The target is an EH domain-containing protein from perching birds (Passeriformes), and the sequence used may be just one domain of it. The site consists of a helical surface and its neighbouring loops.

Target sequence: MKDKAKYDEIFYGLAPDGGKLSGRRAKGWMVASNLPSSVLGRIWQLSDVDRDGMLDHEEFALAGHLIGAKLEGRGLPADLPPRLVPPSKRRHKGSAE

Starting design, an 85-residue minibinder: DLLDFIESLSDEELKKFIKEFKKMVKEVKKDYKEALKEASDEEKEEIEKFYNEKEKAIISIWFDLYEVLAERGNPELFEELIKIL

Modelled complex:
């Protein structure tokens, strides 16, 4: 994912707790994009791959990627394509991760 | 604060809260659409600024609900929340 280091810098600047950001801590950053609430909610849903209500640094970078795509006028997928799933979140048979 | 209030609700109370939230979101979107139809080009910028603040409030509430429902593991209400925006 391009710009991962940029998003990590923003992520850690938002003071994550236990390596994760709650929506409360991330929402200021997300609303600064001026995207509609329906779009931001969808981005959050797609980015929260673990469905734990919080974003780790990989999920946060995914959210940033999706925000960028939407600002460029591209649509959001109905489901997250496998190529966008963070590597640490991908299911692997016999994974030794 | 609002997250603490939401956390205090039972699942039944939270279901009612989500229904009222959905109604509020629909009303805000309807009001915005109507305001833009009646607006001159000059008025549209101010209307958009006004409703952008309402959009920020909506997503803030939605994030708080999302966090609480994810923690509780209530998939039925979680799916209802996802459909609102």
């Amino acid at each position: 994912m391009k710009d991962k280091a940029k998003y990590d810098e923003i992520f850690y600047g938002l003071a994550p707790d236990g390596g994760k950001l709650s929506g409360r801590r991330a929402k200021g950053w997300m609303v600064a994009s001026n995207l509609p609430s329906s779009v931001l909610g969808r981005i959050w849903q797609l980015s929260d791959v673990d469905r734990d209500g919080m974003l780790d640094h990989e999920e946060f970078a995914l959210a940033g990627h999706l925000i960028g795509a939407k600002l460029e006028g591209r649509g959001l997928p109905a489901d997250l394509p496998p190529r966008l799933v963070p590597p640490s979140k991908r299911r692997h048979k016999g994974s030794a991760e | 604060d609002l997250l603490d209030f939401i956390e205090s609700l039972s699942d039944e109370e939270l279901k009612k809260f989500i229904k009222e939230f959905k109604k509020m979101v629909k009303e805000v979107k309807k009001d915005y659409k109507e305001a833009l139809k009646e607006a001159s080009d000059e008025e549209k910028e101010e209307i958009e600024k006004f409703y952008n603040e309402k959009e920020k409030a909506i997503i803030s509430i939605w994030f708080d609900l999302y966090e609480v429902l994810a923690e509780r593991g209530n998939p039925e209400l979680f799916e209802e929340l996802i459909k609102i925006l």

The binder initially met the target mostly through helix 3. Its I59, W62, F63 and Y66 covered a patch including target M30, L40, G41 and W44, while E55, S60 and D64 made polar contacts. Every structure and binding outcome here was computed, not measured. All mutations were in the binder, and each trial was built on and compared with the best design so far.

Trial 1 introduced E55A+E67D. E55 had hydrogen-bonded to target S37, including its backbone, and E67 had grazed target S22, G23 and R24. With these swaps, the design was predicted to be a weaker binder, and it was dropped. Its placement on the target was uncertain. Alanine cannot make the side-chain bonds to S37, a plausible cost, though the shorter D67 may also have mattered.

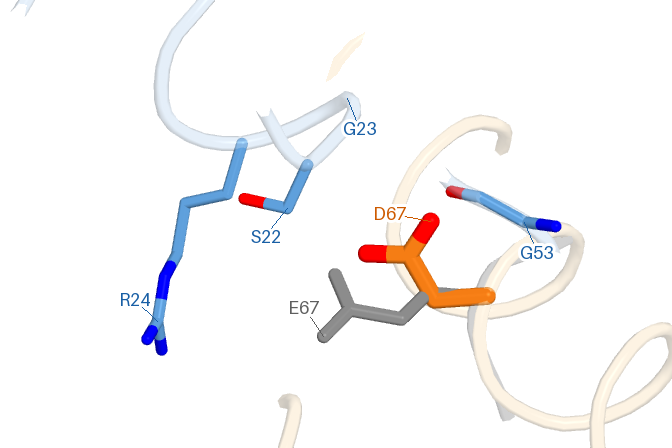
E67D beside target S22, G23, R24 and G53, with the old side chain gray, the new one orange and target residues blue. In every panel, a dashed line is a polar contact in that particular model; the text follows the consensus of the predictions, so the two can differ.

Trial 2 made I18M+E27R+K49A, at helix 2 and helix 3 positions with no lasting target contact. This sequence was predicted to bind more tightly, and all three mutations were kept. The new residues also stayed off the target, and binder D64 lost its salt bridge to target K27, so the contacts did not explain the gain.

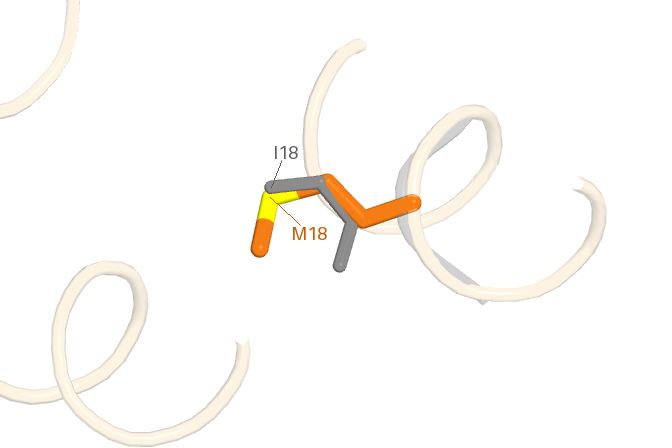
I18M, with no target residue near enough to be drawn.

Trial 3 tested K56W+D64Y in helix 3, where K56 had rested against target V31 and D64 had brushed target R24. The modelled complex appeared about as stable as the best design so far, which stayed in place. W56 spread over target K27, G28 and V31, Y64 lay against R24, and binder E67 gained a salt bridge to R24. However, binder D1 lost its own bridge to R24, and I59 shifted from target L40 to K27. Gains and losses may have cancelled.

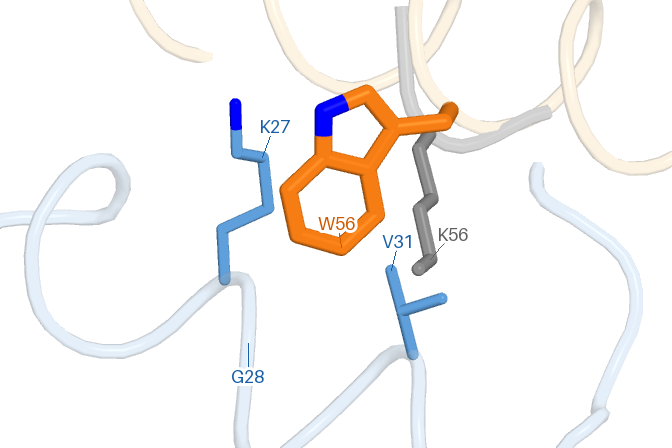
K56W with target K27, G28 and V31.

Trial 4 combined F63L+A70K+L85R. F63 had nestled among target G23, K27, M30 and W44, A70 had skimmed the target's R51–G53 loop, and the terminal L85 had lain on target S37 and S38. Predicted binding deteriorated sharply, and the variant was discarded. No reliable binding position emerged. Branched leucine may have fitted poorly beside W44, or the added positive charges may have been unwelcome on a site already bearing several.

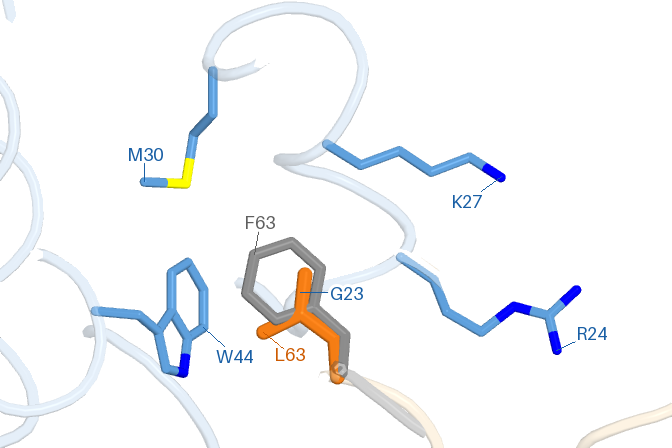
F63L, superimposed on the earlier design's pose, with target G23, R24, K27, M30 and W44.

Trial 5 introduced F63W+Y66P+F78W. F63 had occupied the hollow by target M30 and W44, while Y66 had touched target W44, D48 and G53 and hydrogen-bonded to D48. F78, in helix 4, had only brushed target R51. The result was a far weaker binder in the prediction and was not kept. Its contacts could not be trusted. Proline removes the tyrosine's ring and hydroxyl and tends to disrupt a helix, although either bulky tryptophan could have added strain.

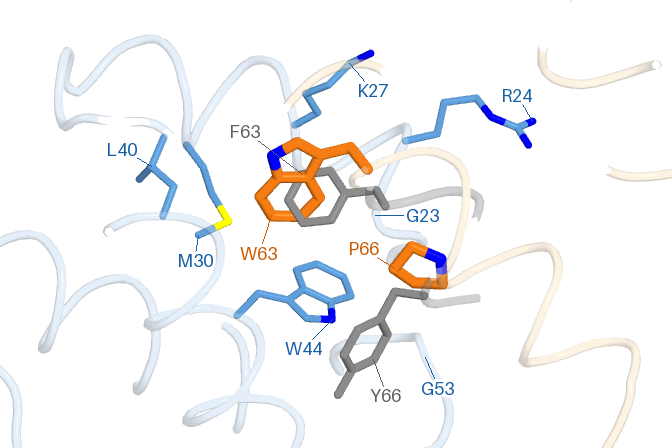
F63W+Y66P with target G23, R24, K27, M30, L40, W44 and G53.

Trial 6 tested Y66M+L85M, replacing the tyrosine on target W44 and D48 and the leucine on target S37 and S38. The sequence was predicted to bind more loosely and was set aside. The model did not settle on an interface. Methionine preserves nonpolar character but has neither a flat ring for W44 nor a hydroxyl for D48, making position 66 the likelier cause.

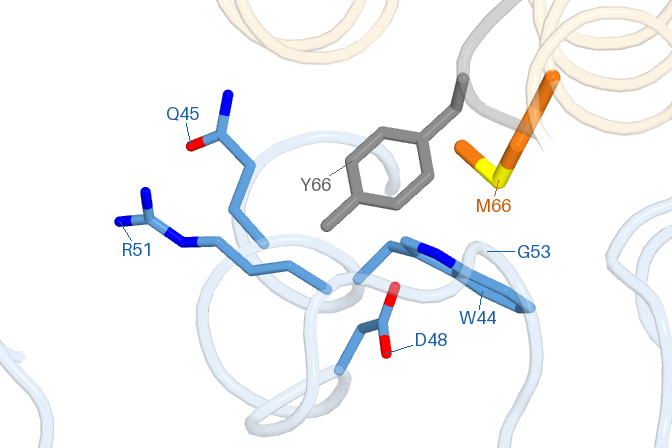
Y66M with target W44, Q45, D48, R51 and G53.

Trial 7 paired K56E+Y66R. K56 had leaned on target V31, and Y66 on target W44, D48 and G53. The computed complex appeared much less stable than the best design so far, and neither mutation was retained. The binder's position was unresolved. Arginine could in principle pair with D48, but may be a poor substitute for a rigid ring so near target R51. The charge reversal at 56 could also have contributed.

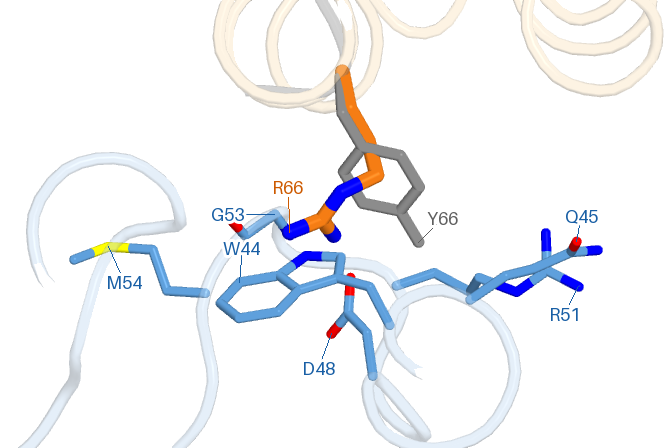
Y66R, overlaid on the earlier design's pose, with target W44, Q45, D48, R51, G53 and M54.

Trial 8 made F63P+I82V. F63 had contacted target G23, K27, M30 and W44, and I82 in helix 4 had rested on target Q45. Predicted binding fell steeply, and the pair was dropped. No dependable arrangement was found. Proline probably both vacated the hollow and distorted helix 3, a more drastic change than trimming one carbon from I82.

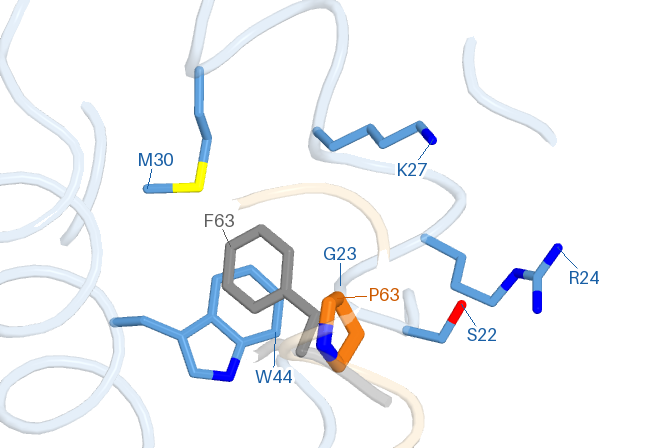
F63P, placed on the earlier design's pose, with target S22, G23, R24, K27, M30 and W44.

Trial 9 introduced A70G+L85V. A70 had lightly touched target R51, D52 and G53, and L85 had covered target S37 and S38. These swaps gave a weaker predicted binder, which was not carried forward. How it sat on the target was unclear. Glycine may have loosened helix 3, and the shorter valine may have reached the serines less well.

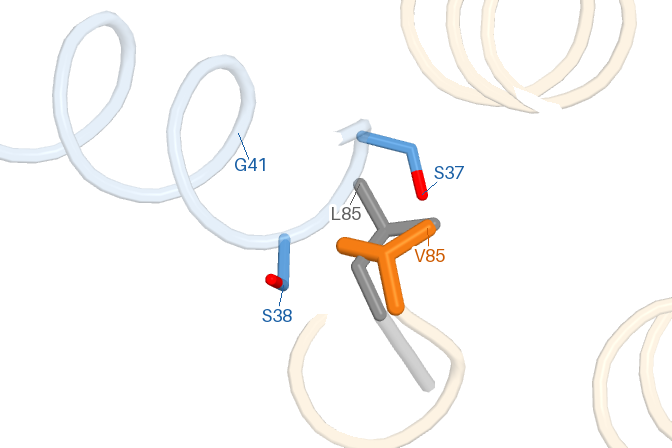
L85V with target S37, S38 and G41.

Trial 10 tested K29R+E55K. K29 in helix 2 had grazed target S37 and S38, while E55 had hydrogen-bonded to S37. The sequence was expected to bind more loosely and was discarded. Its docking was uncertain. Lysine cannot accept hydrogen bonds as a carboxylate does, so losing the S37 bonds seemed a likelier cause than the conservative change at 29.

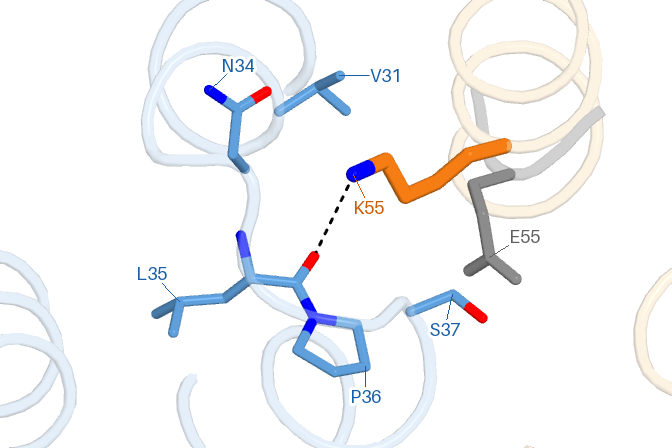
E55K with target V31, N34, L35, P36 and S37.

Trial 11 combined E55D+F63T, altering both the hydrogen-bond partner of target S37 and the ring beside target M30 and W44. The modelled complex appeared less stable than the best design so far, which was retained. No trustworthy interface emerged. Aspartate keeps the charge but may fall short of S37, and small, polar threonine would leave much of the hollow empty.

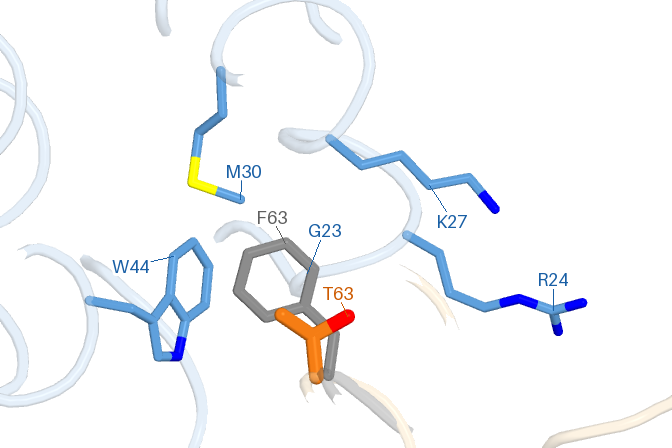
F63T with target G23, R24, K27, M30 and W44.

Trial 12 made E55F+Y66R+E67V. E55 had bonded to target S37, Y66 had engaged target W44, D48 and G53, and E67 had just reached target S22. Predicted binding worsened greatly, and the variant was dropped. Its position could not be established. Removing the hydrogen-bonding groups for both S37 and D48 probably weakened two separate anchors, and Y66R had also accompanied a large loss in trial 7.

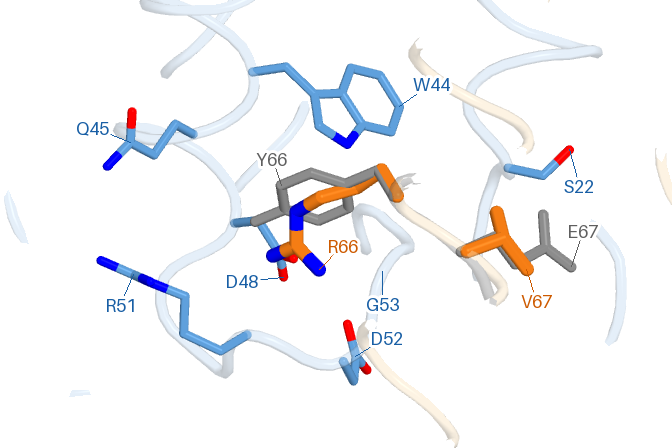
Y66R+E67V, laid over the earlier design's pose, with target S22, W44, Q45, D48, R51, D52 and G53.

Trial 13 introduced F63M+E79N. F63 had sat among target G23, K27, M30 and W44, whereas E79 in helix 4 had no persistent target contact. The design came out a stronger binder in the prediction, and both mutations were kept. M63 held the same contacts, and N79 stayed off the target. Binder S60 gained a backbone hydrogen bond with target K27, and D64 recovered its salt bridge to that lysine. Long, flexible methionine may have fitted where leucine, tryptophan, proline and threonine did not, though none of these was tested alone.

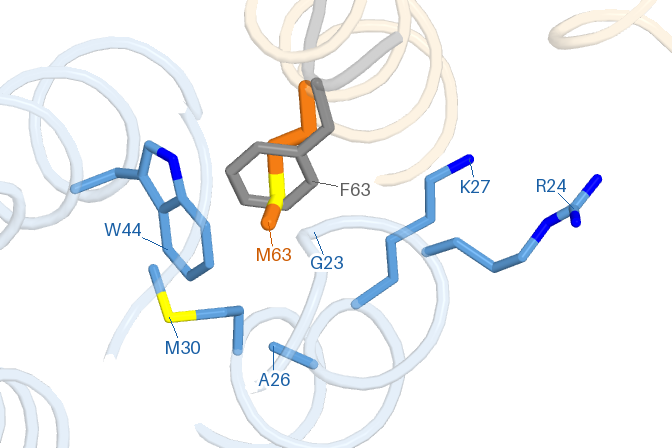
F63M with target G23, R24, A26, K27, M30 and W44.

Trial 14 tested E67H+I82E. E67 had skimmed target S22, G23 and R24, and I82 had rested on target Q45. This sequence was predicted to bind more loosely and was not kept. E82 still touched Q45 and added a salt bridge to target R51, but H67 only grazed S22, and the S60 backbone bond with target K27 disappeared. An exposed salt bridge may not have repaid that loss and the removal of an acid near R24.

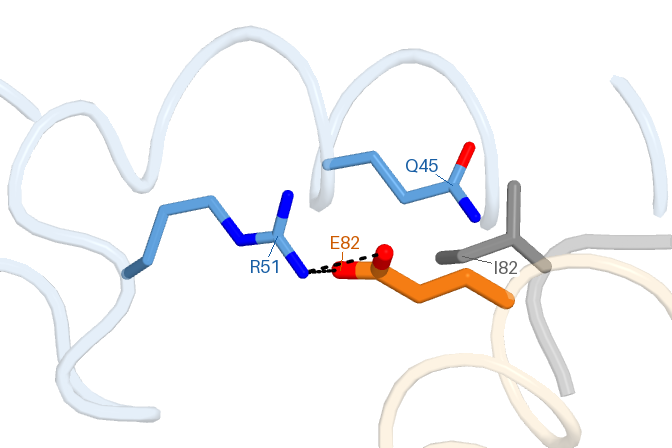
I82E with target Q45 and R51.

Trial 15 made E67L+A70L. E67 had brushed target S22 to R24, and A70 the target's R51–G53 loop. The computed complex appeared less stable than the best design so far, and the pair was discarded. L67 met target G53, L70 met target D52, and binder W62 reached target Q45, but the S60 backbone bond with K27 was again lost. Nonpolar bulk against this charged loop may have nudged helix 3 away from K27.

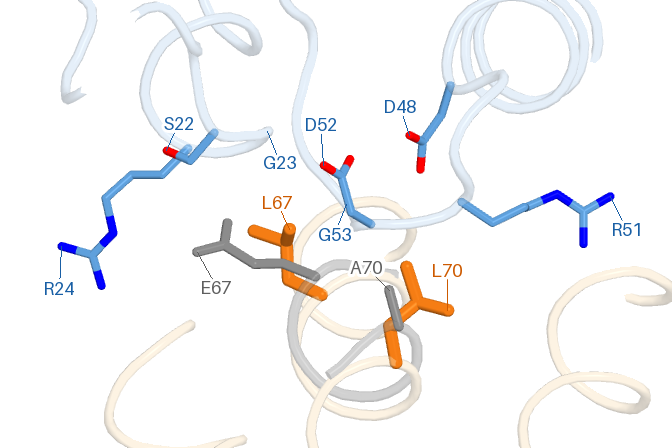
E67L+A70L with target S22, G23, R24, D48, R51, D52 and G53.

Trial 16 introduced L3F+F78L. L3 in helix 1 had lain against target R24, and F78 had made glancing contact with target R51. Predicted binding improved, and both mutations were carried forward. F3 stayed on R24, while L78 had no consistent contact. Binder K56 gained a hydrogen bond to target N34 and E67 one to the R24 backbone, although D1 lost its R24 salt bridge. An aromatic face can suit arginine, but the smaller residue at 78 might equally have let the binder settle.

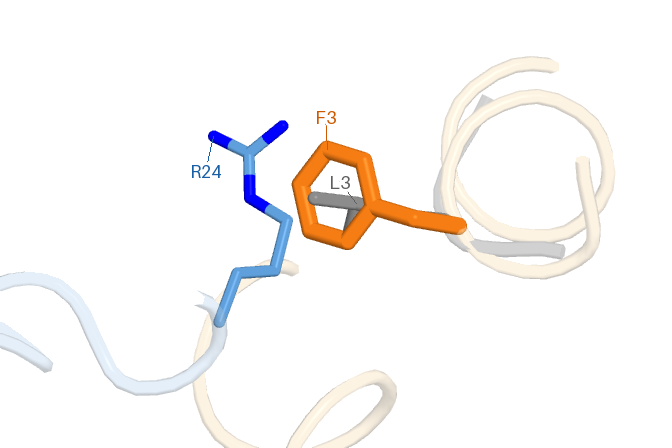
L3F with target R24.

Trial 17 tested D1S+I59F. D1 no longer had a stable target contact, and I59 had touched target S37 and L40. The swaps gave a stronger predicted binder and were kept. S1 remained free, while F59 spread across target K27, M30, V31, S37, L40 and G41. Binder A70 settled against target D52, and M63 gave up its contact with target M30. The larger ring probably filled space that isoleucine had left open, though D1S was not tested separately.

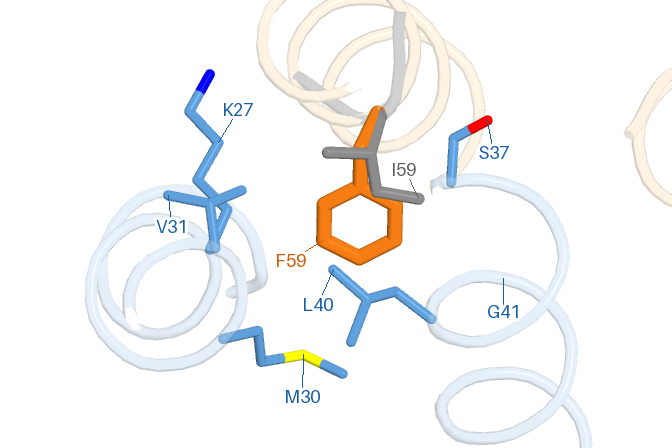
I59F with target K27, M30, V31, S37, L40 and G41.

The design from trial 17 was the best overall, carrying D1S+L3F+I18M+E27R+K49A+I59F+F63M+F78L+E79N. It was predicted to bind far better than the start, and its interface was modelled with confidence.

Final design: SLFDFIESLSDEELKKFMKEFKKMVKRVKKDYKEALKEASDEEKEEIEAFYNEKEKAIFSIWMDLYEVLAERGNPELLNELIKIL

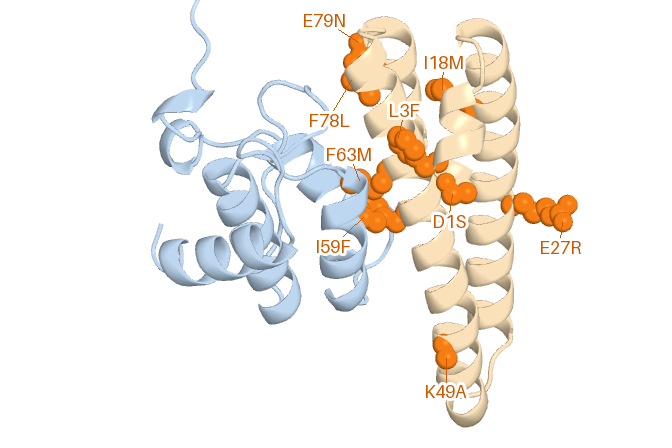
The whole final complex, with the target pale blue, the binder pale orange and side chains that differ from the start as orange spheres.

Taken together, the predictions favored an unbroken helix 3 with a nonpolar centre: phenylalanine at binder position 59 over target M30, V31 and L40, tryptophan at 62 on G41 and W44, and methionine at 63 between G23, K27 and W44. They favored keeping Y66, with its ring on target W44 and hydroxyl available to D48, and E55 for target S37. Every variant replacing either fared worse, although each also carried other mutations.

Around that centre, the favored design paired binder S60 and D64 with target K27, E67 and F3 with R24, and N52 and K56 with N34. A small A70 sat by target D52, while nonpolar L78, I82 and L85 rested on R51, Q45 and S37, respectively. The predictions argued against proline or glycine in the contacting stretch of helix 3, short or branched side chains at 63, and bulk at 70. Extra contacts at the rim did not pay off in variants that also lost the backbone hydrogen bond between binder S60 and target K27.